# Mutations at the interface of an antibody Fv with a bacterial toxin

The target was a bacterial toxin: MIDLAKITGFDWDDGNARKNDKHDVSTAEAEQIFFNDPLLLLADGKHSQGESRFHALGKTDEGRTLHITFTLRKAGEKIRVISARDMHRKERKIYEQTT

Starting Fv, with VH and VL each numbered sequentially: VH: EVQLVQSGAEVKKPGESLKISCKGSGYTAIFELDGWVRQMPGKGLEWMGIIYTLVNNRRYSPSFQGQVTISADKSISTAYLQWSSLKASDTAMYYCARTVIEDDTFELKEYWGQGTLVTVSS VL: QSVLTQPPSVSGAPGQRVTISCTGSSSNIGAKKKIHWYQQLPGTAPKLLIYGNNDRHSGVPDRFSGSKSGTSASLAITGLQSEDEADYYCQSQDNRLSPAVFGGGTKLTVL

The predicted pose of the binder on its target:
């Protein structure tokens, strides 16, 4: 399970930072959603091949609604963002109804 | 077929402990929120609390904070409600309700168990 | 006394329209909180009818609809049928009391 109190930072390198630039989501924007309310966390329904993956629906400081795919590294203490993009319409509906 | 199956009816005495269960089957979910609702005989519904299993976070109604414990075991799709010391005023029907976002449809669904009748009397 | 106030009972004849009110306050309905509606048939568990003010849960006929205005919400049932005889509950968050609260319930009698 995810323990947000255990998180000390984010795990960025050139590989994942460049991928998020393609969707016009900065590393700062991707990090912000984990510190803003509301935050909706989802399990990956198709079990990850060897590494657990999670999804987050949340807002940046400016109110941009993002979908983040991520995993945990360093014994669950670091968030590694796999992809970051704007929420699709169906995701926004769930986010607004659940939170 | 999706089912939430609750443990059977209980007849207990004041001061005894009790743990009742709610087991789900027939779905694959990416989000689960397990809630408990009390209905005293002839009365309305009372929200007791919820557990967000993915983050292991619990929230209780003020009326039930410190009176019961809500827990879950995700590996067997089961939520629990437990008392350390039952009172006669705990006599009621107890329902579990599970809100999910299903993997294949990305739809919000809510399922309810059949209820567990708990009778506490001398 | 429930934070969300519902009439204790309403009645209607088959084919008619009835409404069930849910009156809250500035700490719940008036604070832009979502309203949900539940149906409880006699001797059965409750089931979700309407969520997020006006979205029908899977399998709920479109003769059930929800609305919200100000500090109040309403469930409308058109084309009333005998199987609609049940207890109905509204539910919302409340900023001061609880992450969720139910209304006191309304018994619908079909004449």

All structures and binding outcomes described here were computational predictions, not experimental measurements.

## CDR-H2 and the helix-facing residues

In trial 1, VH Y52N gave a predicted gain in affinity over the starting design. Neither tyrosine nor asparagine at this CDR-H2 position made a stable contact with the target, so direct contacts did not explain the gain. The variant became the baseline, the best design so far and the parent of subsequent mutations.

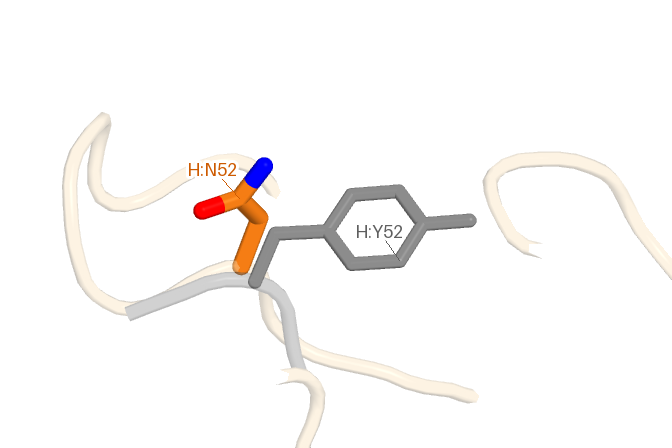
VH Y52N is shown with the old side chain gray and the new one orange; target residues, blue in other close-ups, were too distant to draw. Each close-up shows one of several predicted models, with close polar atoms joined by dashes; the text goes by what most predictions agree on, which may be fewer bonds.

In trial 2, the VH V55T/F106Y variant was predicted to bind better than the baseline. In CDR-H2, VH V55 had packed against target I2, whereas threonine only grazed target I2 and L41. In CDR-H3, VH Y106 kept the ring's contacts with target helix residues K90, E91 and I94 but lost target L42. A hydroxylated ring may have suited this partly charged surface, although neither mutation was tested alone. Both were carried forward.

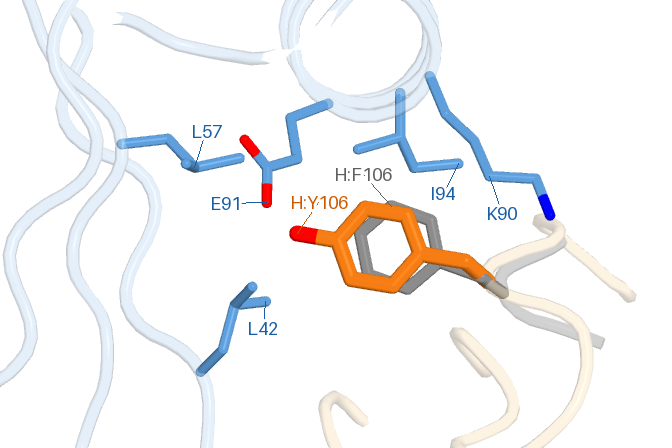
VH F106Y is shown with target L42, L57, K90, E91 and I94.

In trial 3, the affinity of VH Y106D/VL Y51L was estimated to be far below that of the baseline. VH Y106 had rested on the target helix, and framework residue VL Y51 had packed against and hydrogen-bonded to target Q97. The variant could not be placed reliably on the target. Losing either ring, or bringing a carboxylate near target E91, could have been responsible.

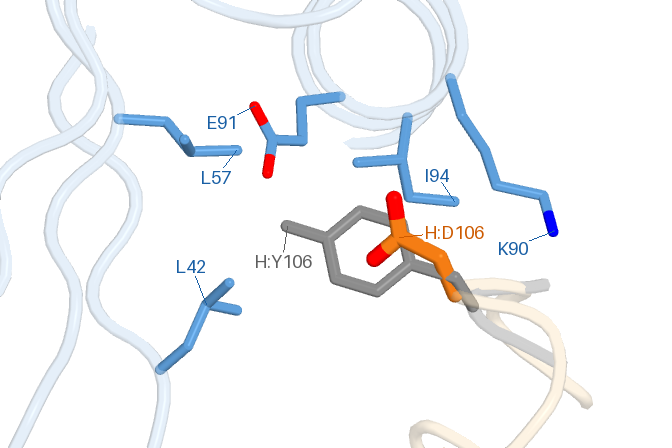
VH Y106D is overlaid on the earlier design's pose, with target L42, K90, E91 and I94.

Trial 4 introduced VH L54W, which greatly loosened the predicted grip on the target. VH L54 had nestled among target M1, I2, L41, L42, A43 and F54, with a main-chain hydrogen bond to target I2. No dependable pose emerged for the variant. The indole was probably too bulky for this hydrophobic pocket, and leucine was retained.

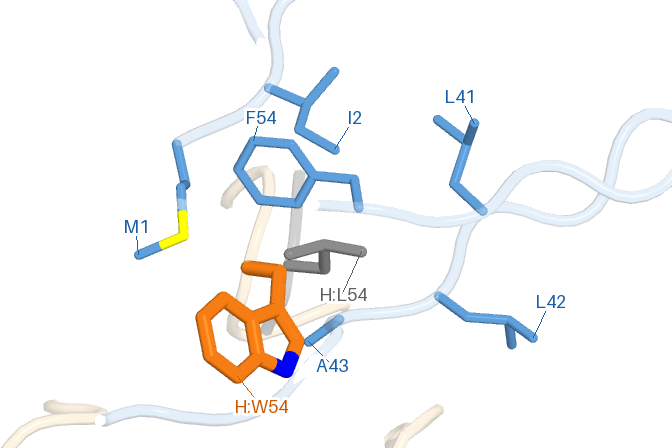
VH L54W is overlaid on the earlier design's pose, with target M1, I2, L41, L42, A43 and F54.

## CDR-H1, CDR-H3 and the VL loops

In trial 5, VH I30L/T55R led to a predicted loss in affinity relative to the baseline. In CDR-H1, VH L30 preserved the packing against target L42 and the main-chain hydrogen bond to target A43, but no longer packed against that alanine. VH R55 lay against target L4 and L41, replacing threonine's faint contacts. Either a poorer leucine fit or a charge beside nonpolar residues could have accounted for the loss.

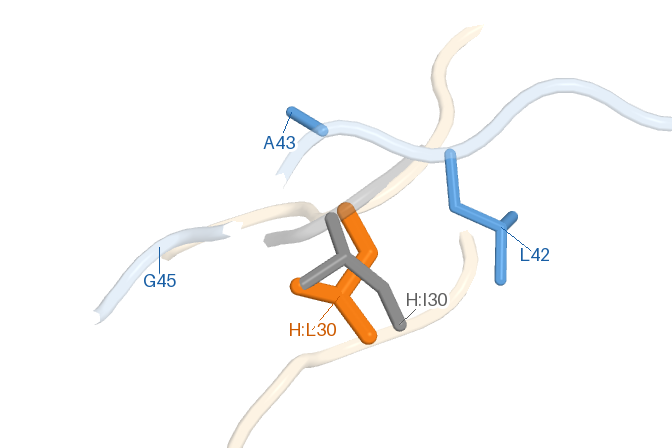
VH I30L is shown with target L42, A43 and G45.

In trial 6, the VH I101A variant was predicted to bind far worse than the baseline. VH I101 in CDR-H3 had packed against target I94, and with alanine the binding mode became uncertain. A methyl group was presumably too short to maintain this hydrophobic contact with the helix.

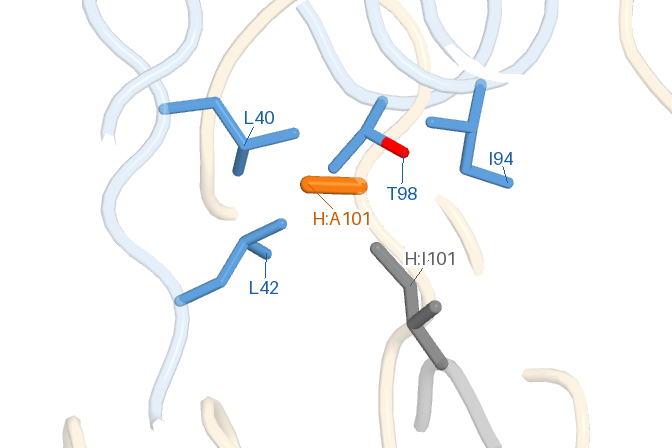
VH I101A is overlaid on the earlier design's pose, with target L40, L42, I94 and T98.

In trial 7, the affinity of VH I30F was estimated to be lower than that of the baseline. Like leucine, phenylalanine retained the contact with target L42 and the main-chain bond to target A43 while losing the packing against the latter. Shape therefore seemed to matter more here than hydrophobic bulk.

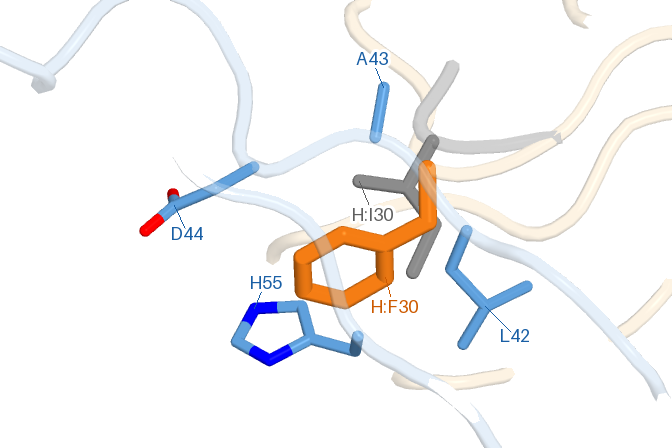
VH I30F is shown with target L42, A43, D44 and H55.

Trial 8 altered the binder by VL A31G, and its modelled grip tightened. This CDR-L1 position had no persistent target contact before or after. Glycine permits backbone conformations that alanine disfavors and may have let the loop settle differently, but the contacts offered no explanation. The mutation joined the baseline.

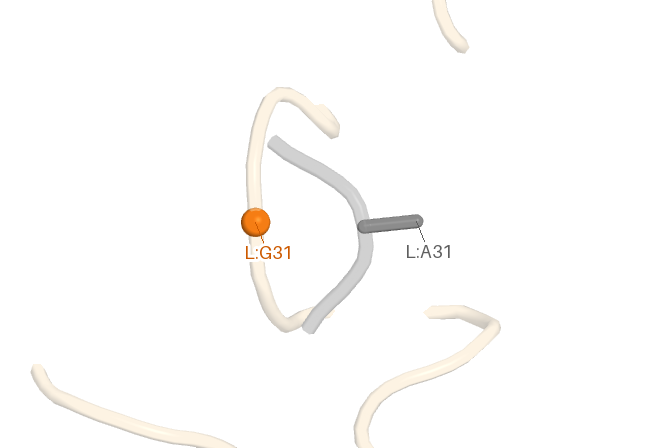
VL A31G is shown, with no target residue near enough to draw.

In trial 9, VH D103E left predicted affinity about level with the baseline. VH D103 in CDR-H3 had only brushed target G45, and the longer glutamate packed against it. Elsewhere, VH I30 lost its packing against target L42, which may have offset any benefit. Aspartate was retained.

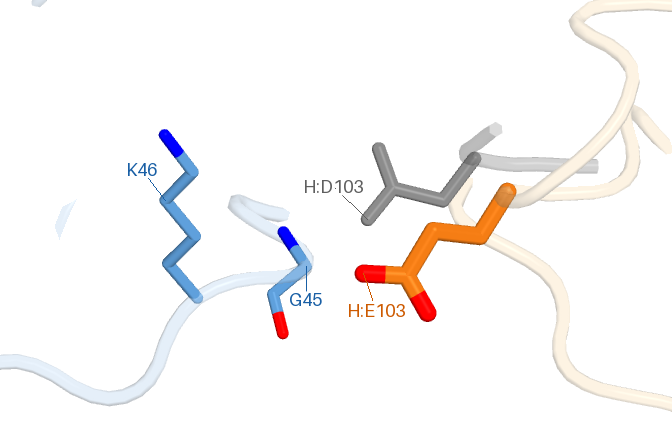
VH D103E is shown with target G45 and K46.

In trial 10, the VH Y106R/VL L97Y variant was predicted to bind far worse than the baseline. VH R106 only skimmed target K90 and I94, where tyrosine had packed against both and against target E91. In CDR-L3, VL Y97 exchanged leucine's marginal contacts with target L39, T98 and T99 for packing against target L40 and a hydrogen bond to the target L39 backbone. VH T105 gained a backbone hydrogen bond to target K90, while VH L54 lost its packing against target A43. Replacing a ring with a positive charge near target K90 plausibly outweighed the new contacts, although the mutations were not separated.

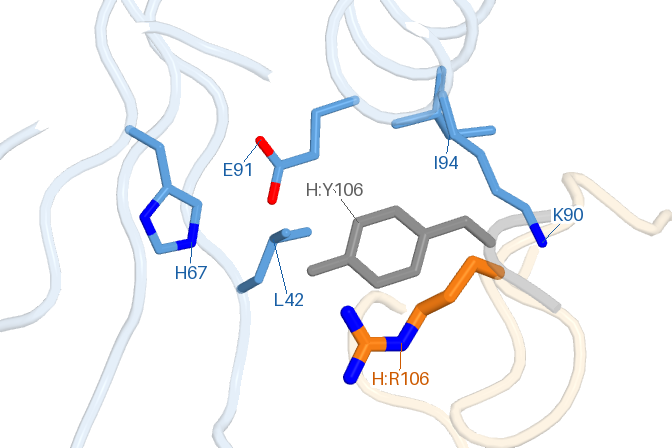
VH Y106R is shown with target L42, H67, K90, E91 and I94.

In trial 11, the affinity of VH I30V/VL K34E was estimated to be far lower than that of the baseline. VH I30 had packed against target L42 and A43, and VL K34 in CDR-L1 had hydrogen-bonded to the backbone of target E96 and T99. The variant yielded no trustworthy pose. A glutamate side chain cannot replace lysine as a donor to backbone carbonyls, which suggested one cause, but the shorter valine may also have contributed.

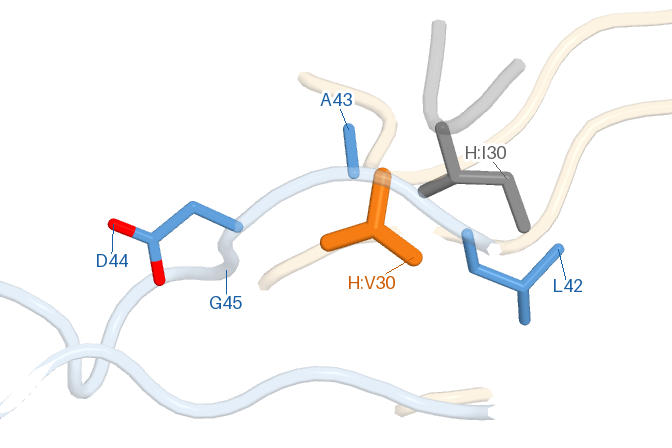
VH I30V is shown with target L42, A43, D44 and G45.

## The VH loops at the target strand and its periphery

Trial 12 introduced VH F31Y, and the predicted grip loosened. Both rings at this CDR-H1 position packed against target L40, L42 and T98, and VH L108 gained a contact with target I94. No lost contact explained the result, but a hydroxyl beside the target leucines may have carried a desolvation cost.

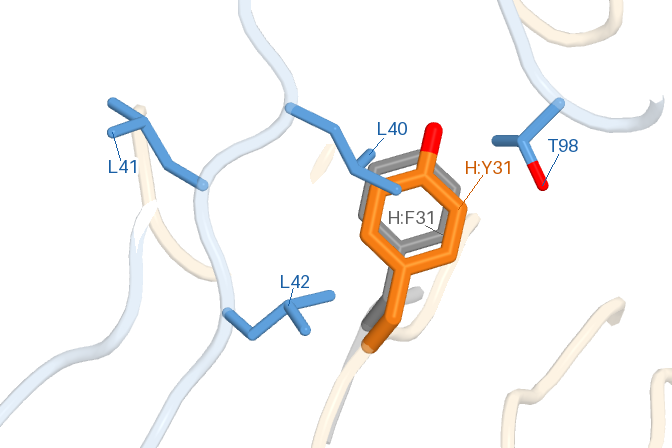
VH F31Y is shown with target L40, L41, L42 and T98.

In trial 13, VH N52D/T55V produced a computed loss in affinity relative to the baseline. VH D52, like asparagine, made no lasting target contact. The restored VH V55 lightly touched target M1 as well as I2 and L41, and VH L54 no longer packed against target A43. The effect of the added charge could not be distinguished from that of the reversion.

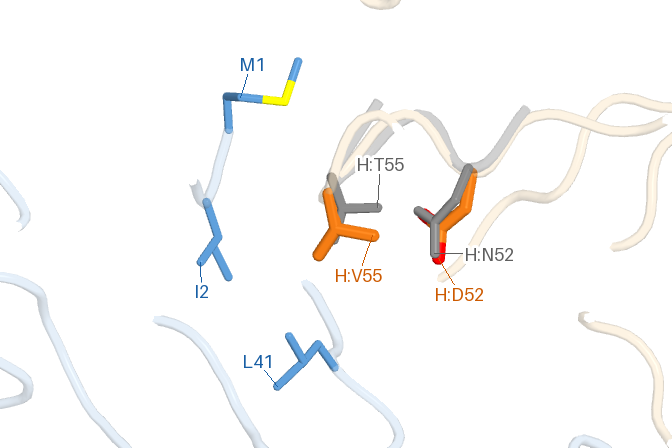
VH N52D/T55V is shown with target M1, I2 and L41.

In trial 14, the VH I30T variant was predicted to bind about as well as the baseline. Threonine kept the contact with target L42 and the main-chain bond to target A43, and traded packing against that alanine for another hydrogen bond to its backbone. This bond, or an isoleucine-like β-branched shape, may have supplied what leucine and phenylalanine lacked. Isoleucine was retained.

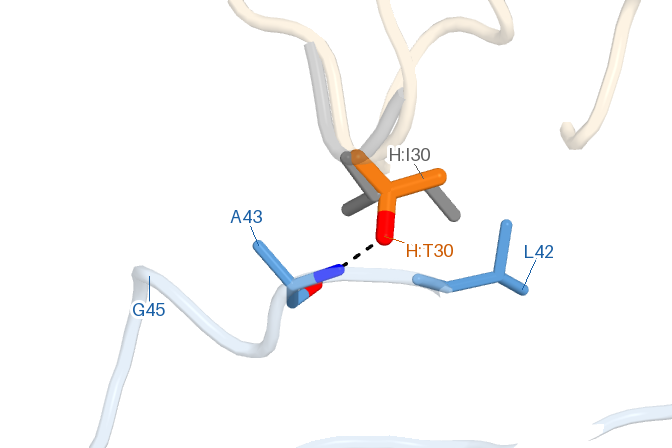
VH I30T is shown with target L42, A43 and G45.

In trial 15, the affinity of VH D104S was estimated to be close to that of the baseline. Neither residue at this CDR-H3 position consistently engaged the target, suggesting that the charge mattered little. The mutation was not adopted.

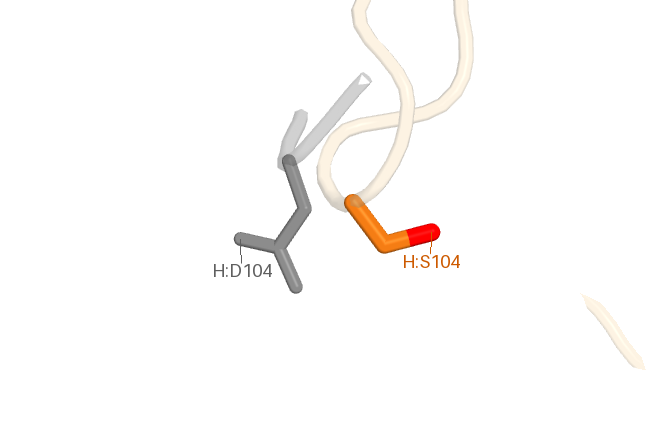
VH D104S is shown, with no target residue near enough to draw.

Trial 16 altered the binder by VH L54E, and its modelled grip loosened sharply. Glutamate kept the main-chain bond to target I2 but packed only against target A43, abandoning the rest of the pocket. VH I30 also lost its packing against target L42 and A43. The nonpolar pocket probably could not accommodate a carboxylate, and the disturbance appeared to spread to CDR-H1.

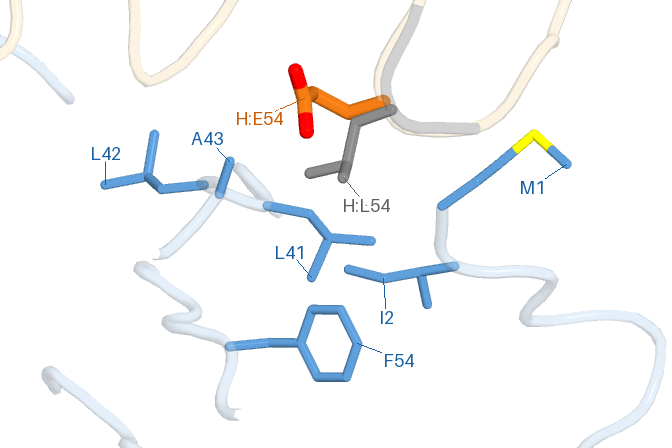
VH L54E is shown with target M1, I2, L41, L42, A43 and F54.

## The interface as a whole

The best design carried VH Y52N/V55T/F106Y and VL A31G. It was predicted to bind far better than the starting Fv, with a confidently modelled interface.

Final sequence: VH: EVQLVQSGAEVKKPGESLKISCKGSGYTAIFELDGWVRQMPGKGLEWMGIINTLTNNRRYSPSFQGQVTISADKSISTAYLQWSSLKASDTAMYYCARTVIEDDTYELKEYWGQGTLVTVSS VL: QSVLTQPPSVSGAPGQRVTISCTGSSSNIGGKKKIHWYQQLPGTAPKLLIYGNNDRHSGVPDRFSGSKSGTSASLAITGLQSEDEADYYCQSQDNRLSPAVFGGGTKLTVL

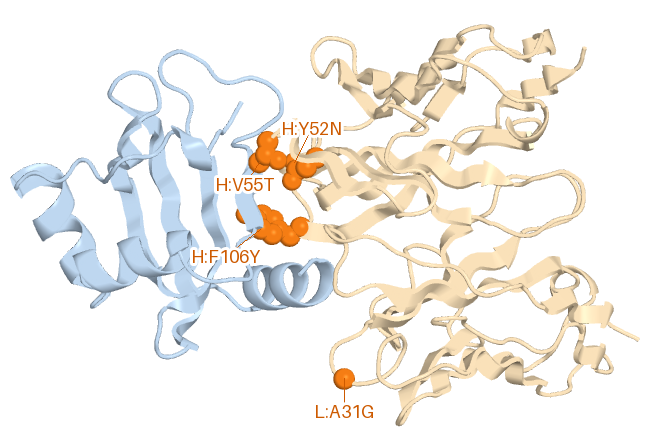
The final complex is shown with the target pale blue, the binder pale orange and the side chains that differ from the start as orange spheres.

The predictions favored closely fitted nonpolar side chains around the target strand: leucine at VH 54, phenylalanine at VH 31 and isoleucine at VH 30, where threonine was also tolerated. Main-chain hydrogen bonds to target I2 and A43 accompanied this packing. Along the target helix, they favored isoleucine at VH 101 and an aromatic ring at VH 106. VL Y51, K34, N95 and R96 engaged target E96 to T99, largely through hydrogen bonds, although none was tested alone. Away from direct contact, VH N52 and VL G31 each improved predicted binding.

The predictions disfavored a large ring or negative charge at VH 54, phenylalanine at VH 30, an added hydroxyl at VH 31 and truncation at VH 101. Paired mutations argued, less conclusively, against either charge at VH 106 and against replacing VL K34 or Y51.